A nanobody against a Chloroflexota phosphatase-domain protein

The target was a tyrosine specific protein phosphatases domain-containing protein from Chloroflexota, possibly a single domain of it: MVEPRATRLLLPQLPRVTTELWMGGASAALGEPLRPSDLAGAWVVDCAGDMPPAYRAAAGLWLERVFADVEEPPPTYPRLAALARSLAHCLARTGARRDGWEHPHEPPPRLYVLCAAGLNRSGLVTGRILRELGLSGEETLAVIARHRPGALNNLTFARLVCA

The starting binder was a nanobody of 119 residues: QVKLEESGGGLVQAGRSLRLSCAASEHTDSIFEMGWFRQAPGKERESVAVIILALGVTSYADSVKGRFTISRDNAKKTLYLQMNSLKPEDTAVYYCAARYYDPSIPPSWGQGTQVTVSS

Here is the predicted structure of the unmutated complex.
């Protein structure tokens, strides 16, 4: 079984985001080897549904959101967009209101967005998270490509990130 | 803003269970988080359980962990609070509430439902 791999995205433009954002995949060629122990306390978005069971068992939160890597908008895109928006709110700690509502959930130490190759499906979800955190479409594509060359080669997904 | 209607409150003996329901109006796409809150006489309203709708991530007050479970039926747009092993200290008016992605919009609150736990 091929070892999953992920790359940390360095985000100096987002100094208030303390969560490490990682992008990768179960059969990715790029990135650092990902061990189940790396997921302790982490949140995972699993876009391909192909992670070994030991990884799912080790994670603090597992969000399975499987969709195809094809040149079409995912049928579930509105739900994927809502997922990304909610994750961004958690990471940014901006959802807190004091109208009888306590501080929002503690952000995780790490968020992993994974698919198979760690290029397109994970790129779409990661890209939408970065957009919700305030990056432009152009900045988002540049950050992702810098850390994972070849990511978002699916042009439909790249357009959805920029929309 | 969303309209919220609670139901399922009442008088219940300690150690027993109760399930609260909260019906939300049809348009819920703007809601980031929903929750159950409670207020006992003379006390400030406190968070009991909350859920981030798109993620399914939940958080509970320490006093209810292991006894209460928040859940949602997305198809029915209904929020639930399963309250097990009830104690007299759980006696309060329970409110359903929704918090929006837009931080300038104040949370929406239901009318509240009374839960009374007798010894």
């Amino acid at each position: 079984m091929v070892e999953p791999r992920a790359t940390r995205l360095l985000l100096p433009q987002l100094p208030r985001v303390t969560t490490e954002l990682w992008m990768g995949g179960a059969s990715a060629a790029l990135g650092e080897p990902l061990r189940p122990s790396d997921l302790a306390g982490a949140w995972v978005v699993d876009c391909a549904g192909d992670m070994p069971p030991a990884y799912r068992a080790a994670a603090g939160l597992w969000l399975e959101r499987v969709f195809a890597d094809v040149e079409e908008p995912p049928p579930t895109y509105p739900r994927l967009a809502a997922l990304a928006r909610s994750l961004a709110h958690c990471l940014a700690r901006t959802g807190a209101r004091r109208d009888g509502w306590e501080h929002p959930h503690e952000p995780p130490p790490r968020l992993y967005v994974l698919c198979a190759a760690g290029l397109n499906r994970s790129g779409l979800v990661t890209g939408r998270i970065l957009r919700e955190l305030g990056l432009s479409g152009e900045e988002t594509l540049a950050v992702i490509a810098r850390h994972r060359p070849g990511a978002l080669n699916n042009l439909t997904f790249a357009r959805l990130v920029c929309a | 803003q969303v309209k919220l209607e609670e139901s399922g409150g009442g008088l219940v003996q300690a150690g027993r269970s109760l399930r609260l329901s909260c019906a939300a109006s049809e348009h819920t796409d703007s809601i980031f988080e929903m929750g159950w809150f409670r207020q006992a006489p003379g006390k400030e309203r406190e968070s009991v359980a909350v859920i981030i709708l798109a993620l399914g991530v939940t958080s509970y007050a320490d006093s209810v962990k292991g006894r209460f479970t928040i859940s949602r039926d997305n198809a029915k747009k209904t929020l639930y609070l399963q309250m097990n092993s009830l104690k007299p200290e759980d006696t309060a008016v329970y409110y359903c509430a929704a918090r929006y992605y837009d931080p300038s919009i104040p949370p929406s609150w239901g009318q509240g439902t009374q839960v009374t736990v007798s010894s």

Numbering runs sequentially along each chain, without an antibody scheme. The structures were modeled and every binding outcome was a prediction drawn from them, with nothing measured.

The site had two parts. On a helical stretch, target R85, S86, H89 and their neighbors met binder F32 in CDR1, L55 in CDR2 and Y101 in CDR3. On a loop, target W101 lay among binder E33, F37, V50, A97, R99 and P107. Each step made substitutions in the parent sequence, meaning the best binder up to that point.

Step 1, P103Y+S104P in CDR3, scored level with the parent sequence and was not kept. Binder P103 had only grazed target T94, whereas the tyrosine rested against target R98. Binder position 104 made no lasting contact either way, and binder D29 lost its backbone hydrogen bond to target R85.

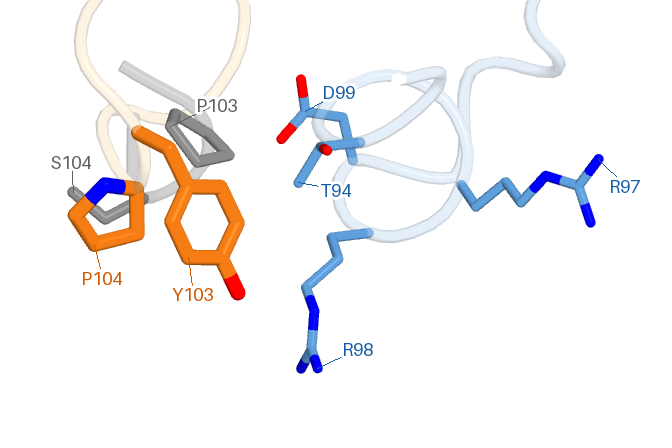
P103Y+S104P is shown near target T94, R97, R98 and D99, with old side chains gray, new ones orange and target residues blue. The close-ups each come from a single predicted structure, whose polar contacts are dashed; the description keeps to bonds found in a majority of the models.

Step 2, G35D+L55I, was strongly disfavored by the calculation. Binder G35 in CDR1 had brushed target W101, and binder L55 had lain against target L83, S86 and L87. The variant could not be placed reliably. A charge beside the tryptophan or a differently branched chain against the helix might have been responsible.

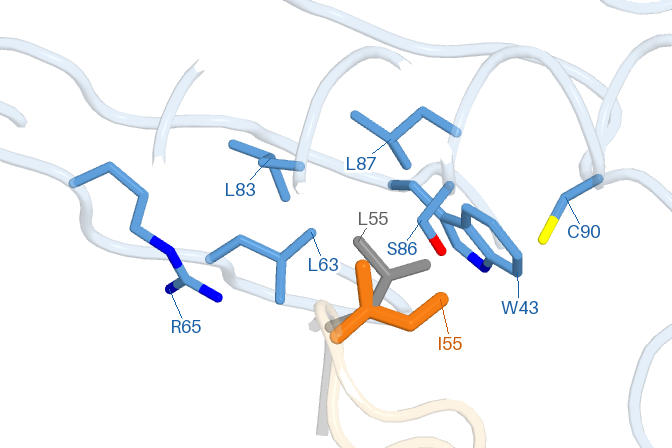
L55I is shown with target residues including L83, S86 and L87.

Step 3, I105Q in CDR3, left predicted binding about the same and was set aside. Neither side chain held a steady contact with the target, which may explain why a polar residue could replace a hydrophobic one.

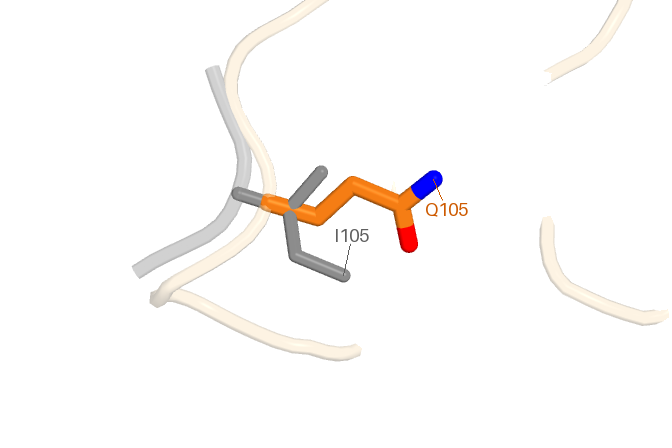
I105Q is shown with no target residue near enough to draw.

Step 4, Y101W, was predicted to weaken binding. Tryptophan still covered target R85, S86 and H89 but lacked the tyrosine's hydrogen bond to S86. Binder D29 and V57 also lost contacts, suggesting that the larger ring shifted the fit.

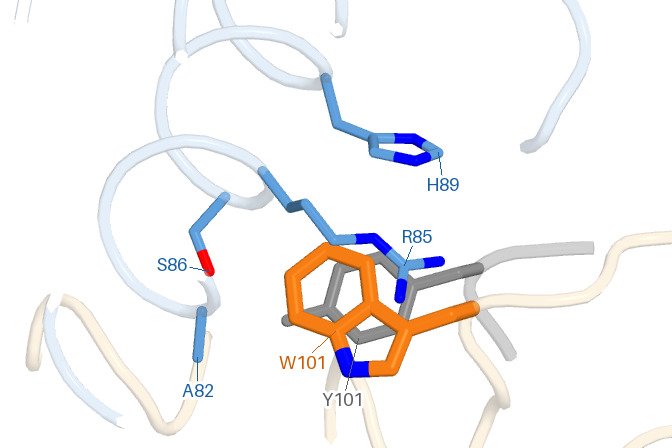
Y101W is shown beside target A82, R85, S86 and H89.

Step 5, F32L+Y101F, scored above the parent sequence and replaced it. Leucine kept target S86 and H89 but gave up C90. Phenylalanine, lacking the hydroxyl, lost the hydrogen bond to target S86 and packed only against R85. These thinner contacts did not explain the gain, and neither substitution could be credited alone.

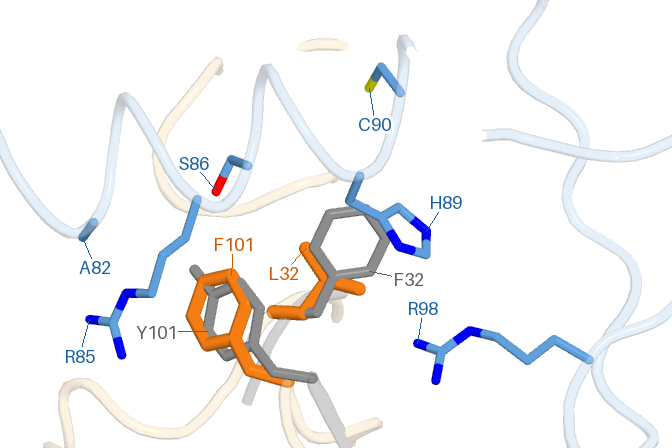
F32L+Y101F is shown with target residues including R85, S86, H89 and C90.

Step 6, D29L in CDR1, was predicted to strengthen binding and was carried forward. The aspartate had by then only skimmed target P78 and R85, while leucine settled against target P78 and R79. A proline ring and an arginine's carbon stem offer nonpolar surface, which probably suited leucine better.

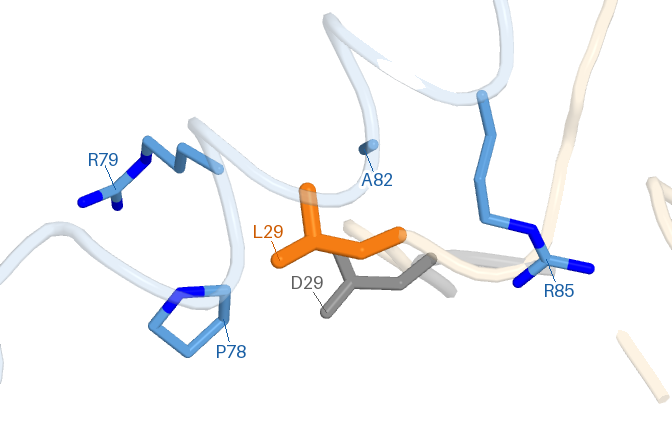
D29L is shown near target P78, R79, A82 and R85.

Step 7, L32Q+A97R, scored far below the parent sequence. Binder L32 had touched target S86 and H89, and binder A97 in CDR3 had sat against target W101. No dependable pose emerged. Arginine may have crowded the tryptophan, or glutamine may have been too polar for the helix contact.

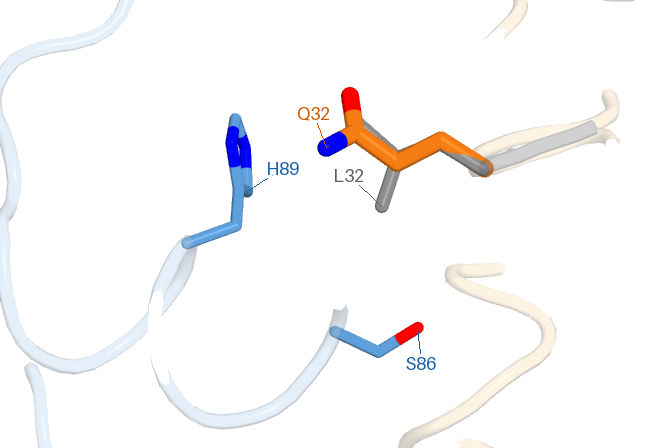
L32Q is shown overlaid on the parent's pose, beside target S86 and H89.

Step 8, F101R, was predicted to impair binding severely. Arginine retained packing with target A82 and R85 but lost S86. Removing the aromatic ring and putting a positive charge beside target R85 were both plausible costs.

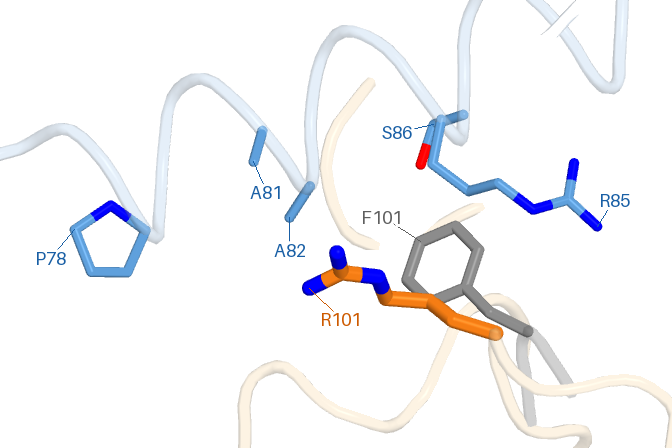
F101R is shown with target P78, A81, A82, R85 and S86.

In step 9, the calculation heavily disfavored T58Y+P103Y. Binder position 58 in CDR2 made no stable contact before or after. Binder P103 had a backbone hydrogen bond to target R98 in this parent, whereas its replacement packed against R98 and hydrogen-bonded to target H89. Binder L29, I52 and V57 all lost packing. Since P103Y had been tolerated in step 1, T58Y or the changed surroundings may have mattered.

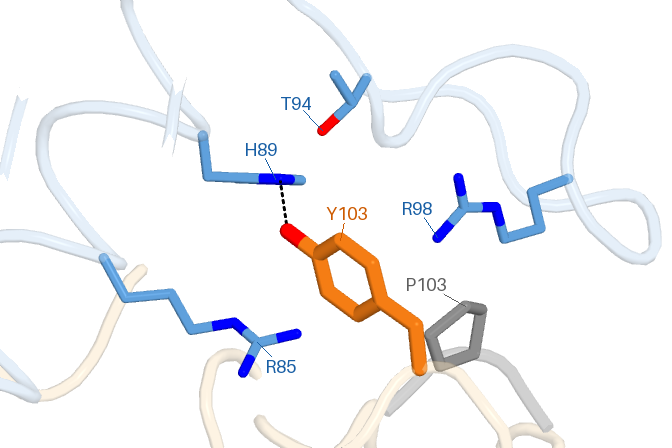
P103Y is shown near target R85, H89, T94 and R98.

Step 10, S59R in CDR2, scored about even with the parent sequence, which stayed in place. Serine had touched target P104, while arginine reached target H103 and H105 and hydrogen-bonded to the P104 backbone. Binder I52 and V57 lost their contacts with that proline, perhaps offsetting the additions.

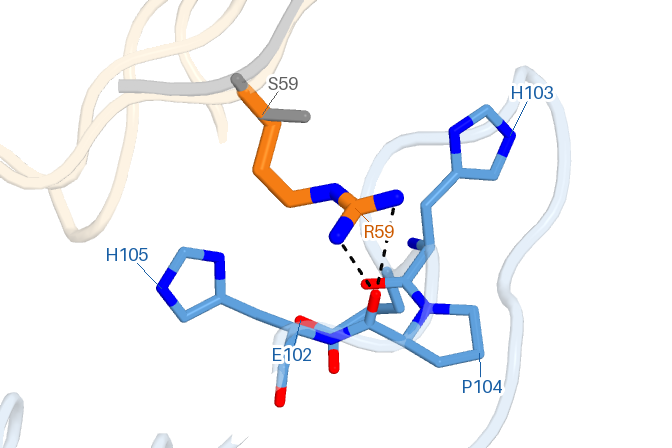
S59R is shown alongside target E102, H103, P104 and H105.

Step 11, L55F+D102E, was predicted to weaken binding greatly. Phenylalanine kept leucine's contacts with target S86 and L87 and added W43, L61, L63 and L83. In CDR3, glutamate lost the aspartate's faint contact with target R85. The wider packing did not account for the result; the ring may have been too bulky, but its effect was not isolated.

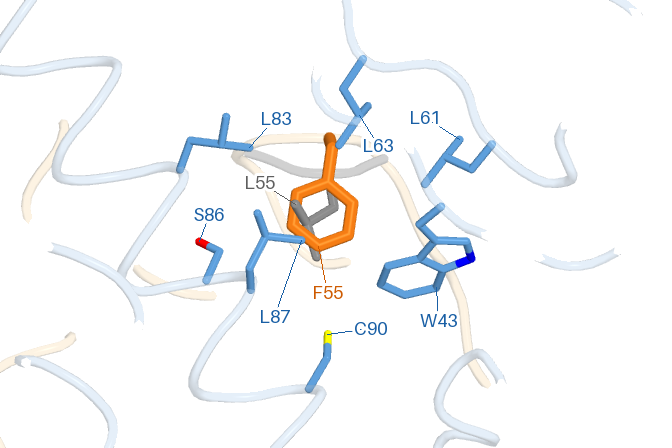
L55F is shown among target residues including W43, L61, L63, L83 and L87.

Step 12, L32V, scored below the parent sequence. Valine held target H89 but no longer reached S86, and binder L29 slipped off target R79. The shorter, beta-branched chain probably fitted the helix less well.

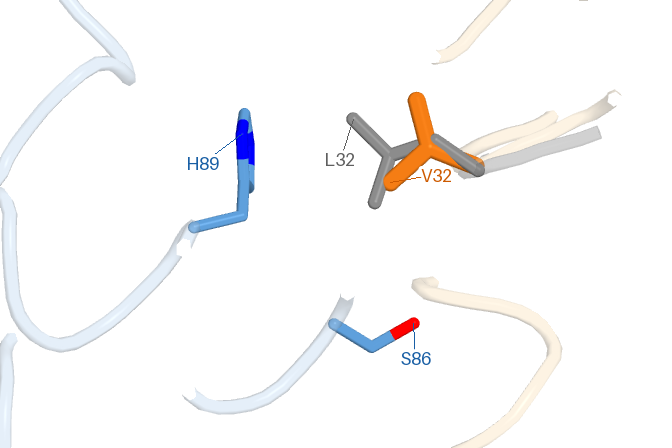
L32V is shown beside target S86 and H89.

Step 13, P107I in CDR3, was sharply disfavored by the calculation. Proline had made only marginal contact with target D99, yet the variant had no reliable placement. Contacts offered little explanation, though proline restricts the backbone and may have held the binder's loop in shape.

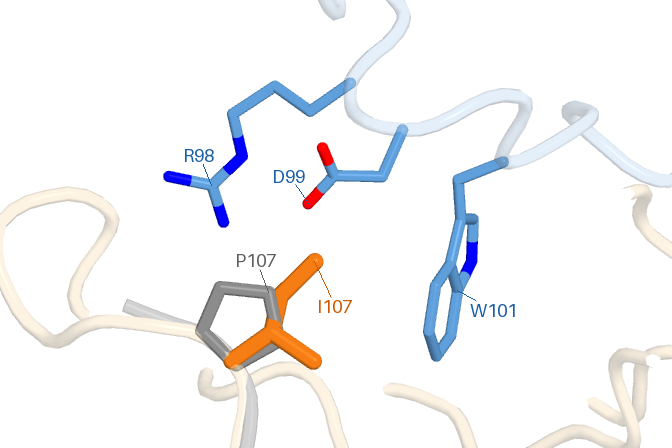
P107I is shown overlaid on the parent's pose, near target R98, D99 and W101.

Step 14, A54H in CDR2, was predicted to improve binding and entered the parent sequence. The backbone hydrogen bond to target R65 persisted, while packing moved from target L83 to A82. Binder framework residue S47 also gained packing and hydrogen bonds with target H103, so part of the benefit may have come from a small reseating of the nanobody.

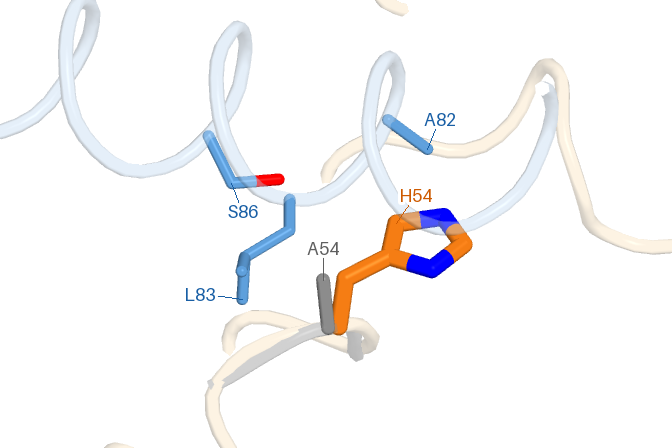
A54H is shown with target A82, L83 and S86.

Step 15, I52Q+R99Y, scored far below the new parent sequence. Binder I52 in CDR2 had rested on target H105, and binder R99 in CDR3 on target W101. Although tyrosine removed a positive charge near target R98, the complex could not be modeled with confidence. Either substitution could have disturbed the packing around the target loop.

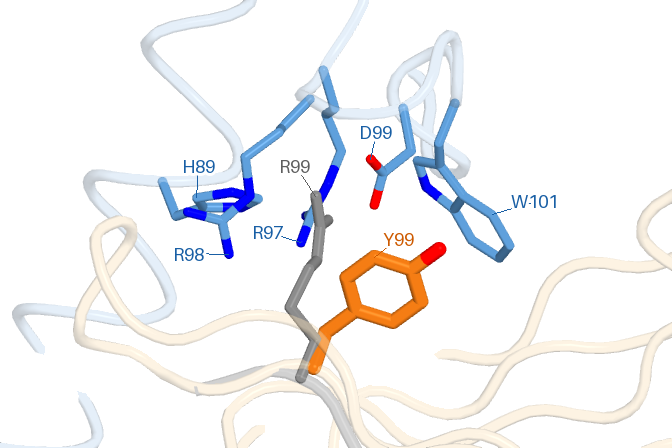
R99Y is shown near target H89, R97, R98, D99 and W101.

Step 16, F101Q, was predicted to impair binding by a wide margin. Phenylalanine had lain against target R85 and S86. Glutamine hydrogen-bonded to both and to the backbone of target A82, while binder L29 and L55 lost some packing. Such bonds must repay the cost of shedding water, and they apparently could not replace the ring.

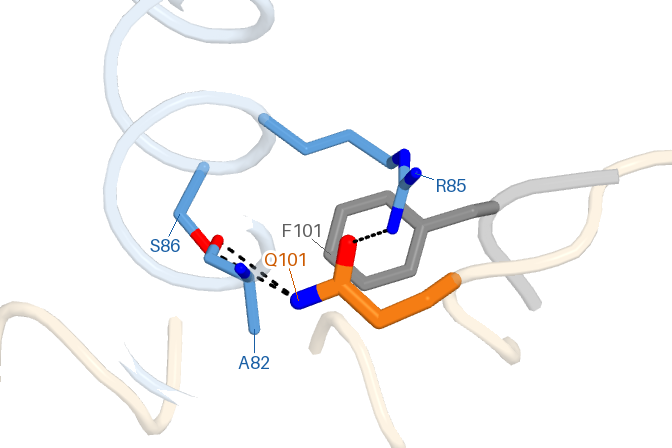
F101Q is shown beside target A82, R85 and S86.

In step 17, H54I+V57I in CDR2 was disfavored by the calculation. Binder I54 kept the contacts with target R65 and A82 and added L83, while binder I57 extended from target W43 to L61 and H105. Binder L55 and I52 meanwhile lost target L83 and H105, respectively, so the new side chains may have displaced their neighbors.

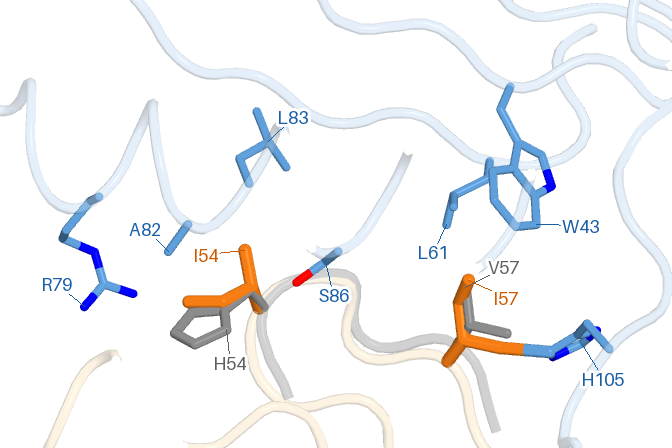
H54I+V57I is shown with target residues including W43, L61, A82, L83 and H105.

The best design came from step 14, carried D29L+F32L+A54H+Y101F, and scored far above the start with a confidently modeled interface: QVKLEESGGGLVQAGRSLRLSCAASEHTLSILEMGWFRQAPGKERESVAVIILHLGVTSYADSVKGRFTISRDNAKKTLYLQMNSLKPEDTAVYYCAARYFDPSIPPSWGQGTQVTVSS

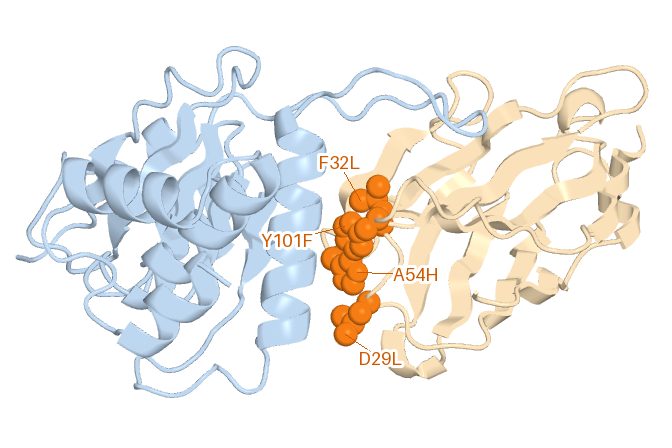
The final complex is shown with the target pale blue, the binder pale orange and the side chains that differ from the start as orange spheres.

Along the target's helical stretch, the predictions favored nonpolar binder side chains of moderate size: L29 against target P78 and R79, L32 against target H89, L55 against target L83, S86 and L87, and F101 against target R85 and S86. Binder position 101 did best with a single aromatic ring, and position 54 with histidine, its backbone bonded to target R65. At the target loop, the favored design kept binder E33, F37, V50, a small A97 and R99 around target W101, with binder S47 on target H103 and binder I52 on target H105.

The predictions argued against arginine, glutamine or tryptophan at binder position 101, valine at 32, and isoleucine in place of P107. Less certainly, because these came in pairs, they disfavored new charges at binder positions 35 and 97 and replacements for I52, L55 or R99. Additional contacts or hydrogen bonds alone were a poor guide to predicted binding.